Scientist: Which surface of the target does this antibody Fv cover?

Colleague: An arginine-rich patch on a bacterial CdiA-CT RNAse A domain-containing protein. A helix ends there in a loop that leads into a strand, with another strand and loop alongside. All structures and binding effects here are computed estimates, untested by experiment.

Scientist: I have the sequences, with each chain numbered sequentially rather than by an antibody scheme.

Target: MRSRSATYPDHETAQWATQQVVNANEQVIHRWLAQSTRSRLTIEASWPTRSEPVGRVLLQAMMLAGRGSVDVRAARVILRREPTRPHGFTVHATFPVYL

Starting design: VH: EVQLVESGGGLVQPGGSLRLSCAASGFTIKYERMNWVRQAPGKGLEWVGEISKYGEYTTTHYAESVKGRFTISRDDSKNSLYLQMNSLKTEDTAVYYCARREDDDDDDGDDSERFDPWGQGTTVTVSS VL: DIVMTQTPLSLSVTPGQPASISCKSSQSLVDPDGDFFLNWVLQKPGQSPQRLIYEASNRFSGVPDRFSGSGSGTDFTLKISRVEAEDVGVYYCMQTLDFPTFGQGTKLEIK

Predicted complex (target, then binder):
């Protein structure tokens, strides 16, 4: 039933990529928290010139065709409102993406 | 036990004002996303508005039908939610419910975006 | 606003028989992580609304297993495998992706 799977190579890369996505979207996050009732926000960032990939993605079509996963240089983060946090949110999910 | 109890409903003339209260017990209202939902006689449920926080800021949002006339507030010391209704119209006649909107994220994937609990409701009648 | 459309608006069911209620949204209620922002609420006669299903398919504690929810994207279904007398009331789907909105309600009655 999964249409894809995505993996960061290690915890350090996951933390770095997640922080970079959040930093790159500060204005979008602020608008979301102040002007929307949405419980979740999806944000992304990419680093096309980065020397190392941030992770790998295996799409369902590639899996069914017997092909390997691909290196990617982008990540997606899903934030959840968390009024008890000073910033008003927490990270719900983070994963590399093929963009 | 988590509970919400509304009060303050009554009969009011068009153009009048009324203030509803919602007392919370079993949880602290301060950081919760609290909502008002209403139901006109013989009709379905209609969202009225929400009060929430992000960081130290309080935010409120309203359905277009009540924007500018209704104000949601809370008093953290009394653990209570309020709905101030001004410039009331006959179409504001309804039972008014308060409800908590929660989004739990737990490790076993049973997180949810839901309204729980609901209060019992308080009736507002706007009639000349 | 996300528009929620329920069908049918009224159901009359013989006790012990199944019932099915459809809910369609004007936009997807599934986020990229696969979480669902669709809930079902039951309002029994003379009562306040009560929780039934969250995240499209999860029953709240105390809800009988004859209730099941399913669906994805914009199409969702609530099923009651064997309707009982205590199931009478109005069923609403509700989205919590953004400003909450409700379907029109489906009134369930016993024949």
């Amino acid at each position: 039933m999964r249409s894809r799977s995505a993996t960061y190579p290690d915890h350090e890369t996951a933390q770095w990529a997640t922080q970079q996505v959040v930093n790159a979207n500060e204005q979008v996050i602020h608008r979301w928290l102040a002007q929307s009732t949405r419980s979740r926000l999806t944000i992304e960032a990419s680093w096309p010139t980065r020397s190392e990939p941030v992770g790998r993605v295996l799409l369902q079509a590639m899996m069914l065709a017997g092909r390997g996963s691909v290196d990617v240089r982008a990540a997606r983060v899903i934030l959840r409102r968390e009024p008890t946090r000073p910033h008003g949110f927490t990270v719900h999910a983070t994963f590399p993406v093929y963009l | 036990e988590v509970q919400l109890v509304e009060s303050g409903g009554g009969l009011v003339q068009p153009g009048g004002s009324l203030r509803l209260s919602c007392a919370a017990s079993g949880f602290t209202i301060k950081y919760e996303r609290m909502n008002w939902v209403r139901q006109a006689p013989g009709k379905g449920l209609e969202w009225v508005g929400e009060i929430s926080k992000y960081g130290e800021y309080t935010t409120t949002h309203y359905a277009e039908s009540v924007k500018g006339r209704f104000t949601i507030s809370r008093d953290d010391s009394k653990n209570s939610l309020y709905l101030q209704m001004n410039s009331l119209k006959t179409e504001d006649t309804a039972v008014y419910y308060c409800a908590r909107r929660e989004d739990d994220d737990d490790d076993d994937g049973d997180d949810s975006e839901r309204f729980d609990p609901w209060g019992q409701g308080t009736t507002v009648t706007v009639s000349s | 606003d996300i528009v929620m459309t329920q069908t049918p608006l009224s159901l009359s069911v013989t006790p012990g028989q199944p019932a099915s209620i459809s809910c369609k949204s004007s936009q997807s209620l599934v986020d990229p992580d696969g979480d669902f922002f669709l809930n079902w609420v039951l309002q029994k006669p003379g009562q306040s609304p009560q929780r039934l299903i969250y995240e499209a398919s999860n029953r709240f504690s105390g809800v009988p297993d004859r209730f099941s929810g399913s669906g994805s994207g914009t199409d969702f279904t609530l099923k009651i495998s064997r309707v009982e007398a205590e199931d009478v009331g109005v069923y609403y789907c509700m989205q919590t992706l953004d400003f909450p909105t409700f379907g029109q309600g489906t009134k369930l009655e016993i024949k």

Each step is compared with the reference, the best design so far. Is VH E50->D deleterious to binding?

Colleague: VH E50, in CDR-H2, rests against target T37. Yes, the substitution is predicted to be deleterious. The variant has no reliable pose, so its contacts are unknown. Aspartate keeps the charge but may be too short to reach the threonine.

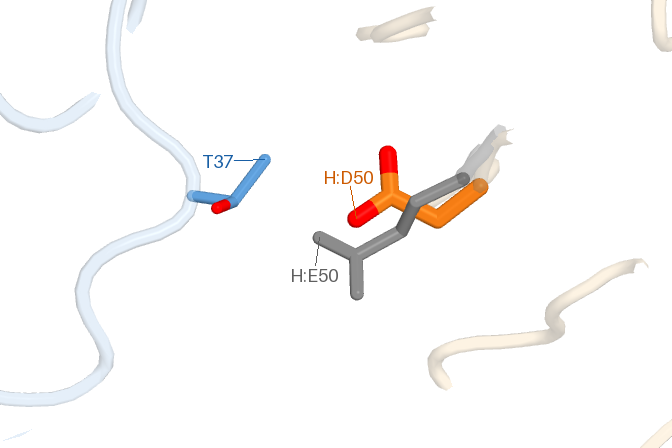
VH E50->D near target T37, laid onto the reference pose, with the old side chain gray, the new one orange and the target blue. Each close-up shows one of several predicted models, with close polar atoms joined by dashes; the text goes by what most predictions agree on, which may be fewer bonds.

Scientist: Does binding drop with VL D31->G?

Colleague: This CDR-L1 aspartate forms a salt bridge with target R40. Yes, predicted binding drops, and the antibody's placement becomes uncertain. Glycine cannot pair with the arginine and may also loosen the CDR.

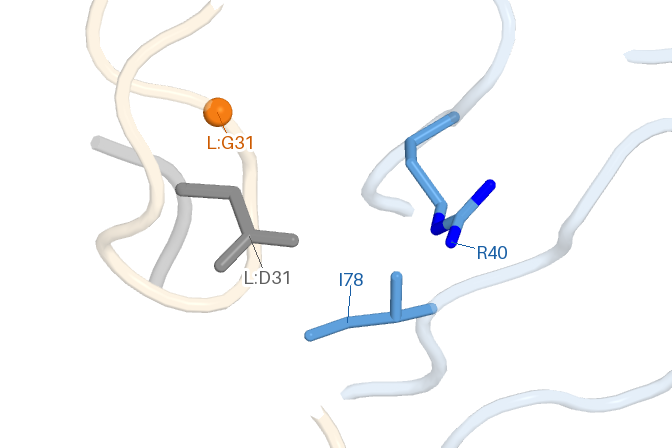
VL D31->G with target R40 and I78.

Scientist: How does VH R101->H affect the favorability of binding?

Colleague: VH R101, in CDR-H3, hydrogen-bonds to the backbone of target T37. Computed favorability goes down. No dependable complex emerges, but histidine, shorter and mostly uncharged, probably cannot supply that bond.

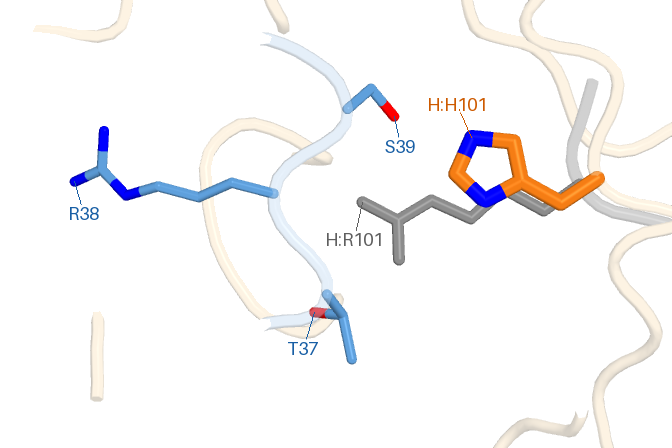
VH R101->H laid onto the reference pose, with target T37, R38 and S39.

Scientist: Is binding increased, decreased or unchanged by VL F37->L?

Colleague: This CDR-L1 ring lies against target R40. Binding is predicted to decrease, with the new contacts unresolved. Leucine is hydrophobic too, but lacks the flat face that likely suits an arginine neighbor.

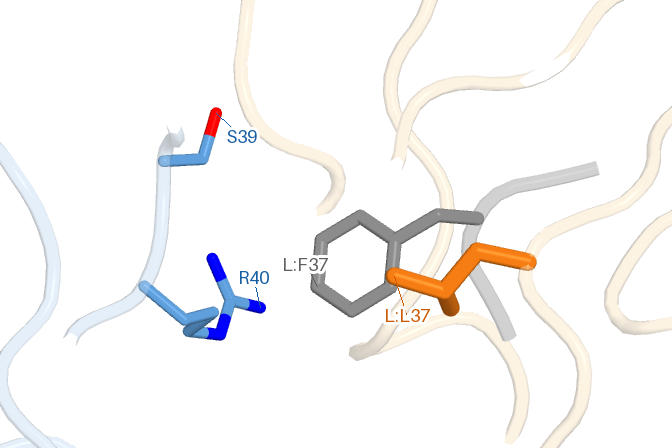
VL F37->L with target S39 and R40.

Scientist: Is binding worse or better with VH Y54->V?

Colleague: This CDR-H2 tyrosine hydrogen-bonds to target H30 and nestles against it, L33 and A34. Worse, by prediction. The pose is doubtful, though a small valine without a hydroxyl would presumably leave that patch uncovered.

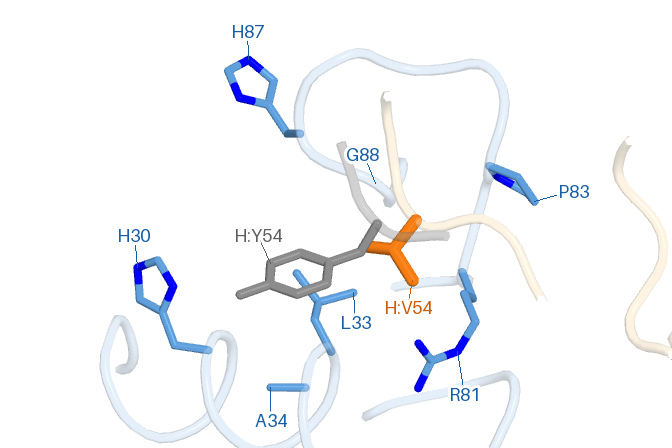
VH Y54->V with target residues including H30, L33, A34, R81 and P83.

Scientist: Is VH R101->P deleterious?

Colleague: The reference still has the arginine bonded to the backbone of target T37. Yes, proline is predicted to harm binding, and the variant cannot be placed with confidence. Proline donates no hydrogen bond and may distort the base of CDR-H3.

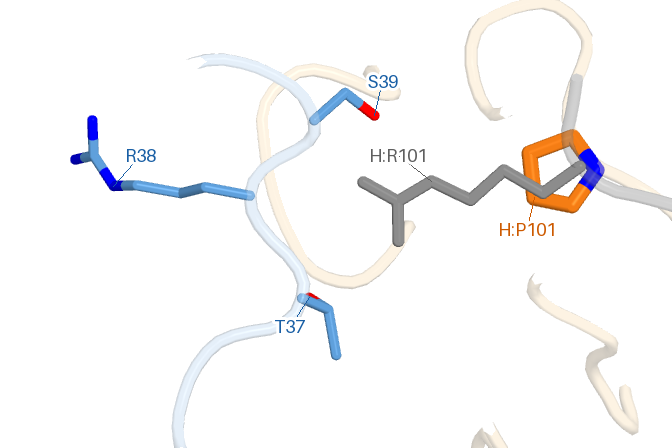
VH R101->P laid onto the reference pose, with target T37, R38 and S39.

Scientist: Take VL F37->E. Does binding drop?

Colleague: This again replaces the ring beside target R40. Yes, modeled binding drops, leaving no trustworthy pose. An acid might seem a natural partner for arginine, but the ring's shape appears to matter more here.

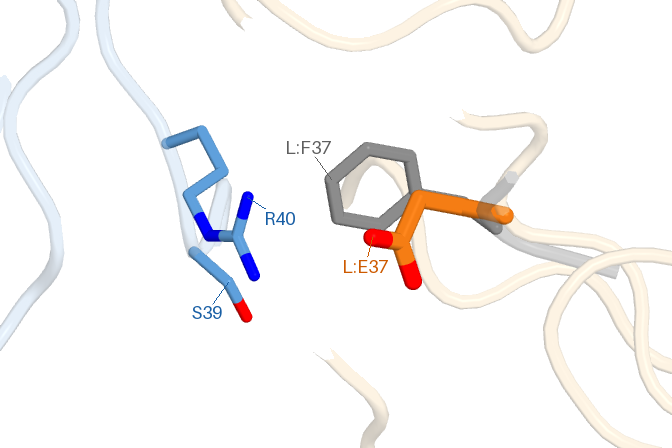
VL F37->E laid onto the reference pose, with target S39 and R40.

Scientist: What does VH E113->R do to the favorability of binding?

Colleague: This CDR-H3 glutamate accepts a hydrogen bond from target S39. Predicted favorability goes down, so the starting design remains the reference. The geometry is unsettled, but arginine removes the acceptor and probably meets repulsion from this basic surface.

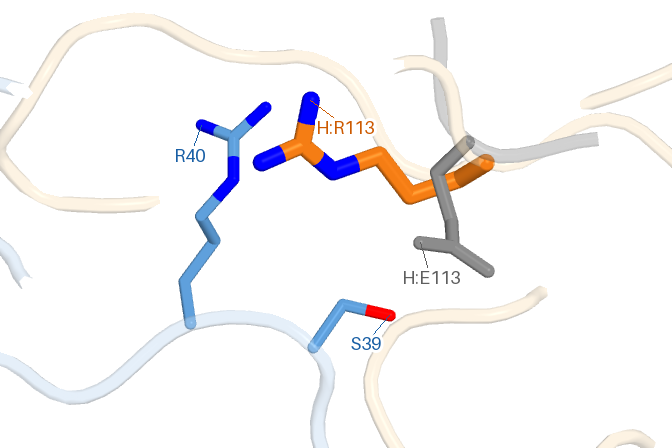
VH E113->R laid onto the reference pose, with target S39 and R40.

Scientist: How would you classify the effect of VH R33->Y?

Colleague: VH R33, in CDR-H1, hydrogen-bonds to target S39 and the backbone of T37, while pressing against the like-charged R81. Predicted binding is increased, and this variant becomes the reference. The pose shifts, and the tyrosine only grazes target R81 and P83. VH K53 gains a salt bridge with target E82 and contact with P83, although it nears the positive R80, and VH E113 loses its bond to target S39. The benefit may come from eased repulsion and repositioning more than from the ring itself.

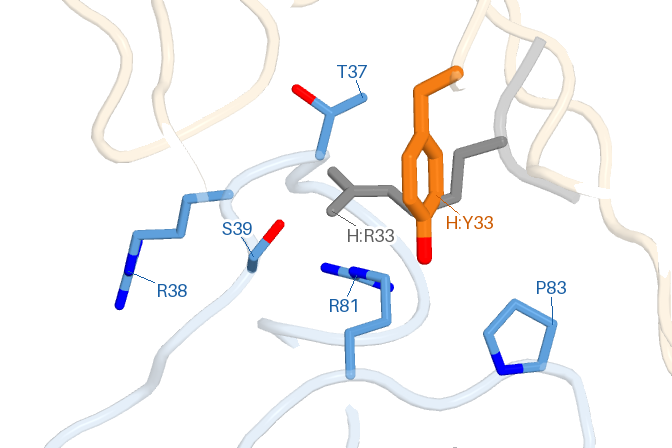
VH R33->Y with target T37, R38, S39, R81 and P83.

Scientist: Is binding worse or better with VL L97->Y?

Colleague: This CDR-L3 leucine leans on target R38, and its backbone hydrogen-bonds to target S36 and R38. Better, in the prediction, so the tyrosine is carried forward. It keeps those contacts. New hydrogen bonds join VH D103 to target S39 and VL Q27 to target R31. VL D33 replaces VL D31 in bonding to target T42, and VH K53 loses its salt bridge. An aromatic face may suit target R38 better, though the local contacts do not establish that.

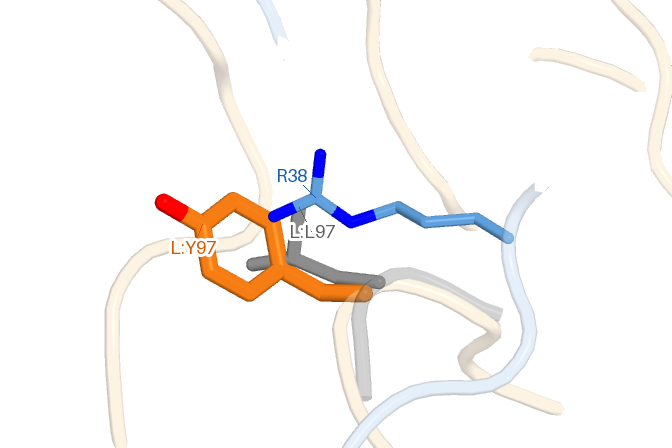
VL L97->Y with target R38.

Scientist: Is VH R101->Q deleterious?

Colleague: The arginine now touches target T37 and hydrogen-bonds to its backbone and to S39. Yes, strongly deleterious by prediction, with no credible pose. Glutamine can donate hydrogen bonds, so arginine's length or charge seems to be needed as well.

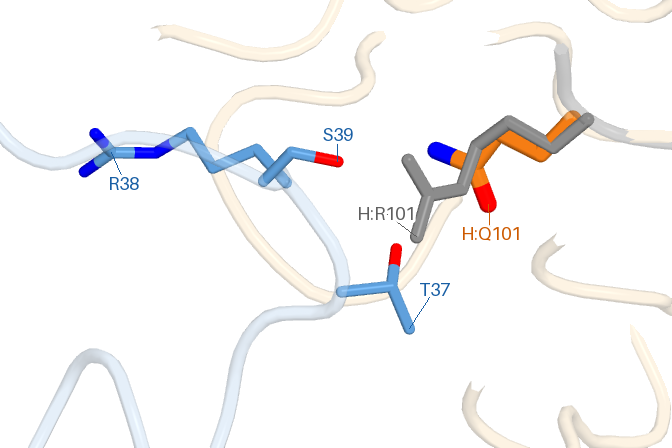
VH R101->Q laid onto the reference pose, with target T37, R38 and S39.

Scientist: Does binding drop with VH D111->Y?

Colleague: In the reference, this CDR-H3 aspartate only brushes target R40. No, predicted binding climbs, and the substitution is kept. The tyrosine lies along target S39 and R40 and hydrogen-bonds to the S39 backbone. VL D31 takes back the bond to target T42 from VL D33, which now touches target R2. VL Y97 loses its bond to target S36, and VL F99 its contact with target A34. The larger side chain probably fills space that the acid leaves empty.

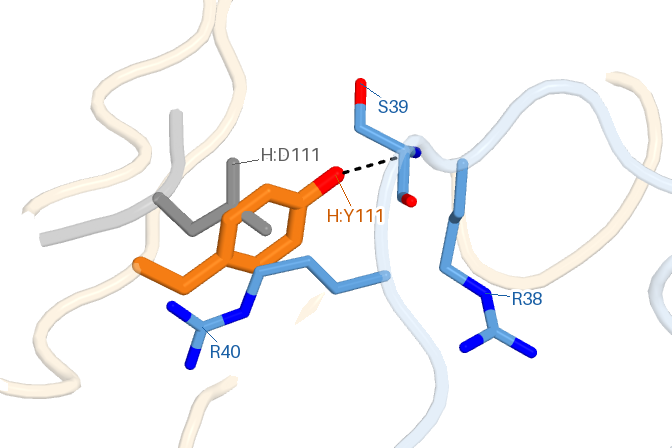
VH D111->Y with target R38, S39 and R40.

Scientist: How is the favorability of binding affected by VL Y97->R?

Colleague: The tyrosine sits against target R38 and bonds to it through its own backbone. Computed favorability goes down sharply. The arginine makes backbone hydrogen bonds to target S36 and R38, but brings positive charge close to target R31 and R38, and VL D33 loses a salt bridge with target R4. Repulsion is the likely cause.

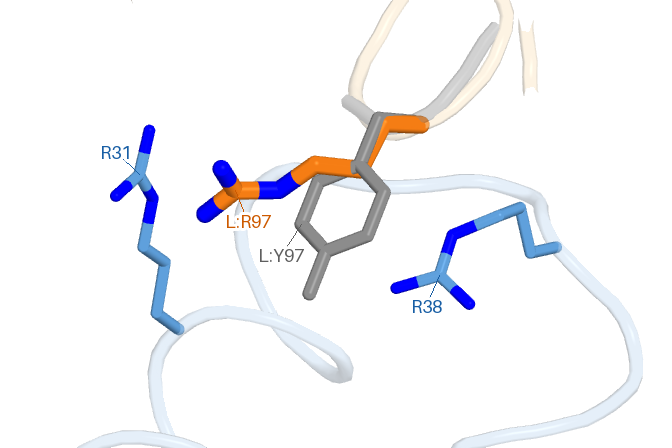
VL Y97->R with target R31 and R38.

Scientist: Is binding increased, decreased or unchanged by VH Y33->R?

Colleague: This restores the starting residue where the tyrosine now hydrogen-bonds to target S39. Predicted binding is increased, giving a new reference. The arginine bonds to the backbone of target T37, while VH R101 switches from that backbone to the threonine's side chain. VH Y54 gains contact with target R81, VH Y111 trades packing against target S39 for another hydrogen bond to it, and VL D31 loses its packing against target T42. VH R33 no longer crowds target R81, which may explain why the preference reverses in this altered interface.

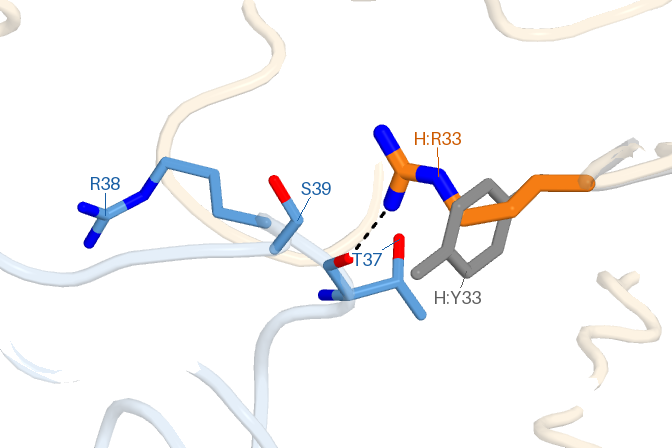
VH Y33->R with target T37, R38 and S39.

Scientist: Is binding worse or better with VL D33->N?

Colleague: This CDR-L1 aspartate forms salt bridges with target R2, R4 and R76, touches R2 and T42, and bonds to R2 through its backbone. Neither; predicted binding is about the same, and the reference stands. The asparagine keeps only the contact with target T42. VH D108 also lets go of target M1 and R2, and VL P32 no longer lies against target R76. The contacts do not explain why these losses cost so little.

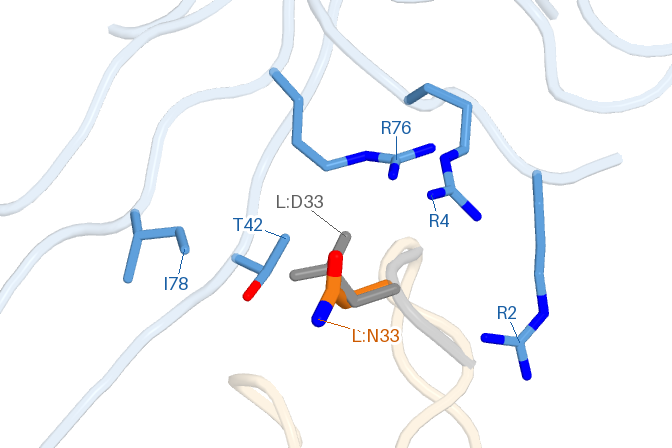
VL D33->N with target R2, R4, T42, R76 and I78.

Scientist: Is VL F37->W deleterious?

Colleague: The phenylalanine now rests on target R38. Yes, it is expected to be severely deleterious. No convincing arrangement is found, but tryptophan may simply be too bulky, so an aromatic ring alone seems insufficient.

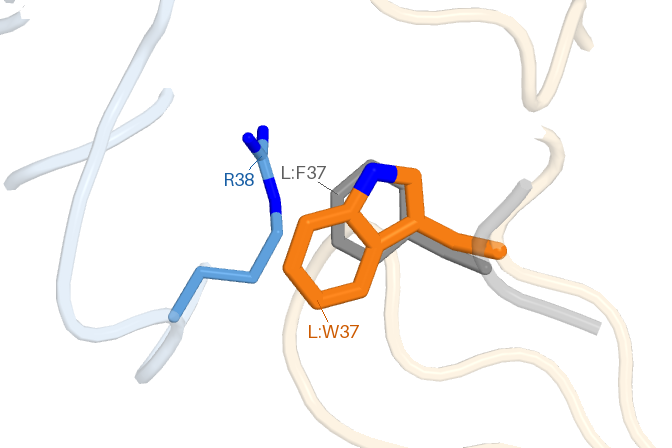
VL F37->W laid onto the reference pose, with target R38.

Scientist: Judge VL P32->Q. Does binding drop?

Colleague: This CDR-L1 proline fits against target T42, E44 and R76, with a backbone hydrogen bond to R76. Yes, predicted binding drops steeply. Glutamine keeps that bond but sits snugly only against target T42. VH D108 loses contact with target M1, and VL Y97 its bond to target S36. Proline probably both fits the strand surface and holds the CDR in shape.

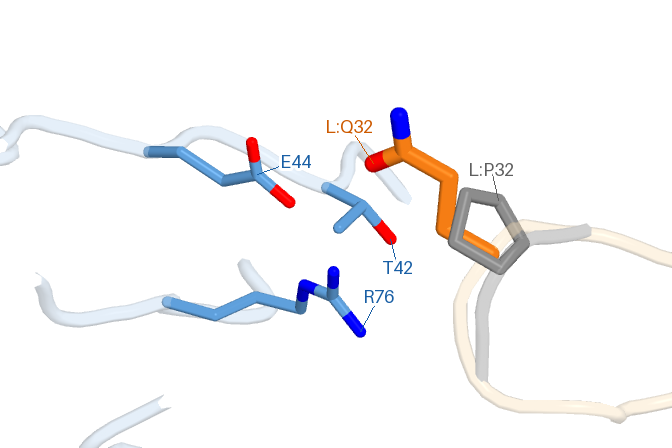
VL P32->Q with target T42, E44 and R76, the reference binder laid onto the variant's pose.

Scientist: Which design is best overall?

Colleague: The one carrying VL L97->Y and VH D111->Y, with arginine back at VH 33. It is predicted to bind far better than the start, and its interface is modeled with confidence.

Final design: VH: EVQLVESGGGLVQPGGSLRLSCAASGFTIKYERMNWVRQAPGKGLEWVGEISKYGEYTTTHYAESVKGRFTISRDDSKNSLYLQMNSLKTEDTAVYYCARREDDDDDDGDYSERFDPWGQGTTVTVSS VL: DIVMTQTPLSLSVTPGQPASISCKSSQSLVDPDGDFFLNWVLQKPGQSPQRLIYEASNRFSGVPDRFSGSGSGTDFTLKISRVEAEDVGVYYCMQTYDFPTFGQGTKLEIK

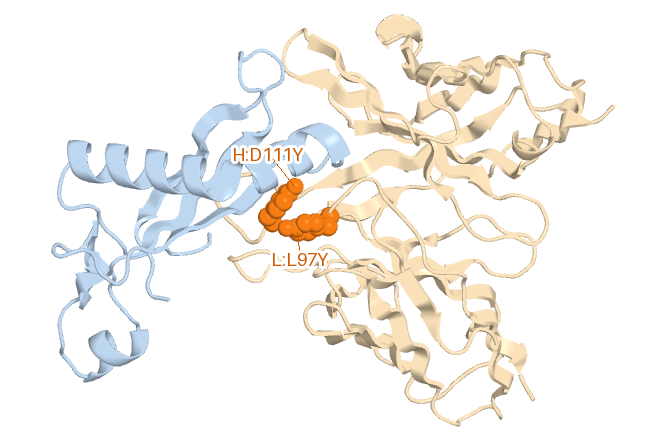
The whole final complex, with the target pale blue, the binder pale orange and the side chains that differ from the start as orange spheres.

Scientist: So what does this target want from a binder?

Colleague: The predictions favor hydrogen bonds to the target loop around T37 and S39, flanked by aromatic rings against its arginines. VH R33, E50 and R101 hold target T37 with long, charged side chains, although the choice between arginine and tyrosine at VH 33 depends on its surroundings. The acids VH D103 and E113 engage target S39. Tyrosine at VH 111 covers target R40, while tyrosine at VL 97 and phenylalanine at VL 37 cover target R38. Proline at VL 32 suits the strands, and VH Y54 and VL D31 fare better than the smaller residues tried.

They disfavor shortening VH E50 or R101, swapping VL F37 for an aliphatic, acidic or bulkier residue, and putting arginine at VL 97 or VH 113. Acids complement this basic surface, but charge alone is a poor guide: the salt bridges of VL D33 appear dispensable, and at VH 111 a well-placed ring is predicted to bind better than a loosely engaged acid.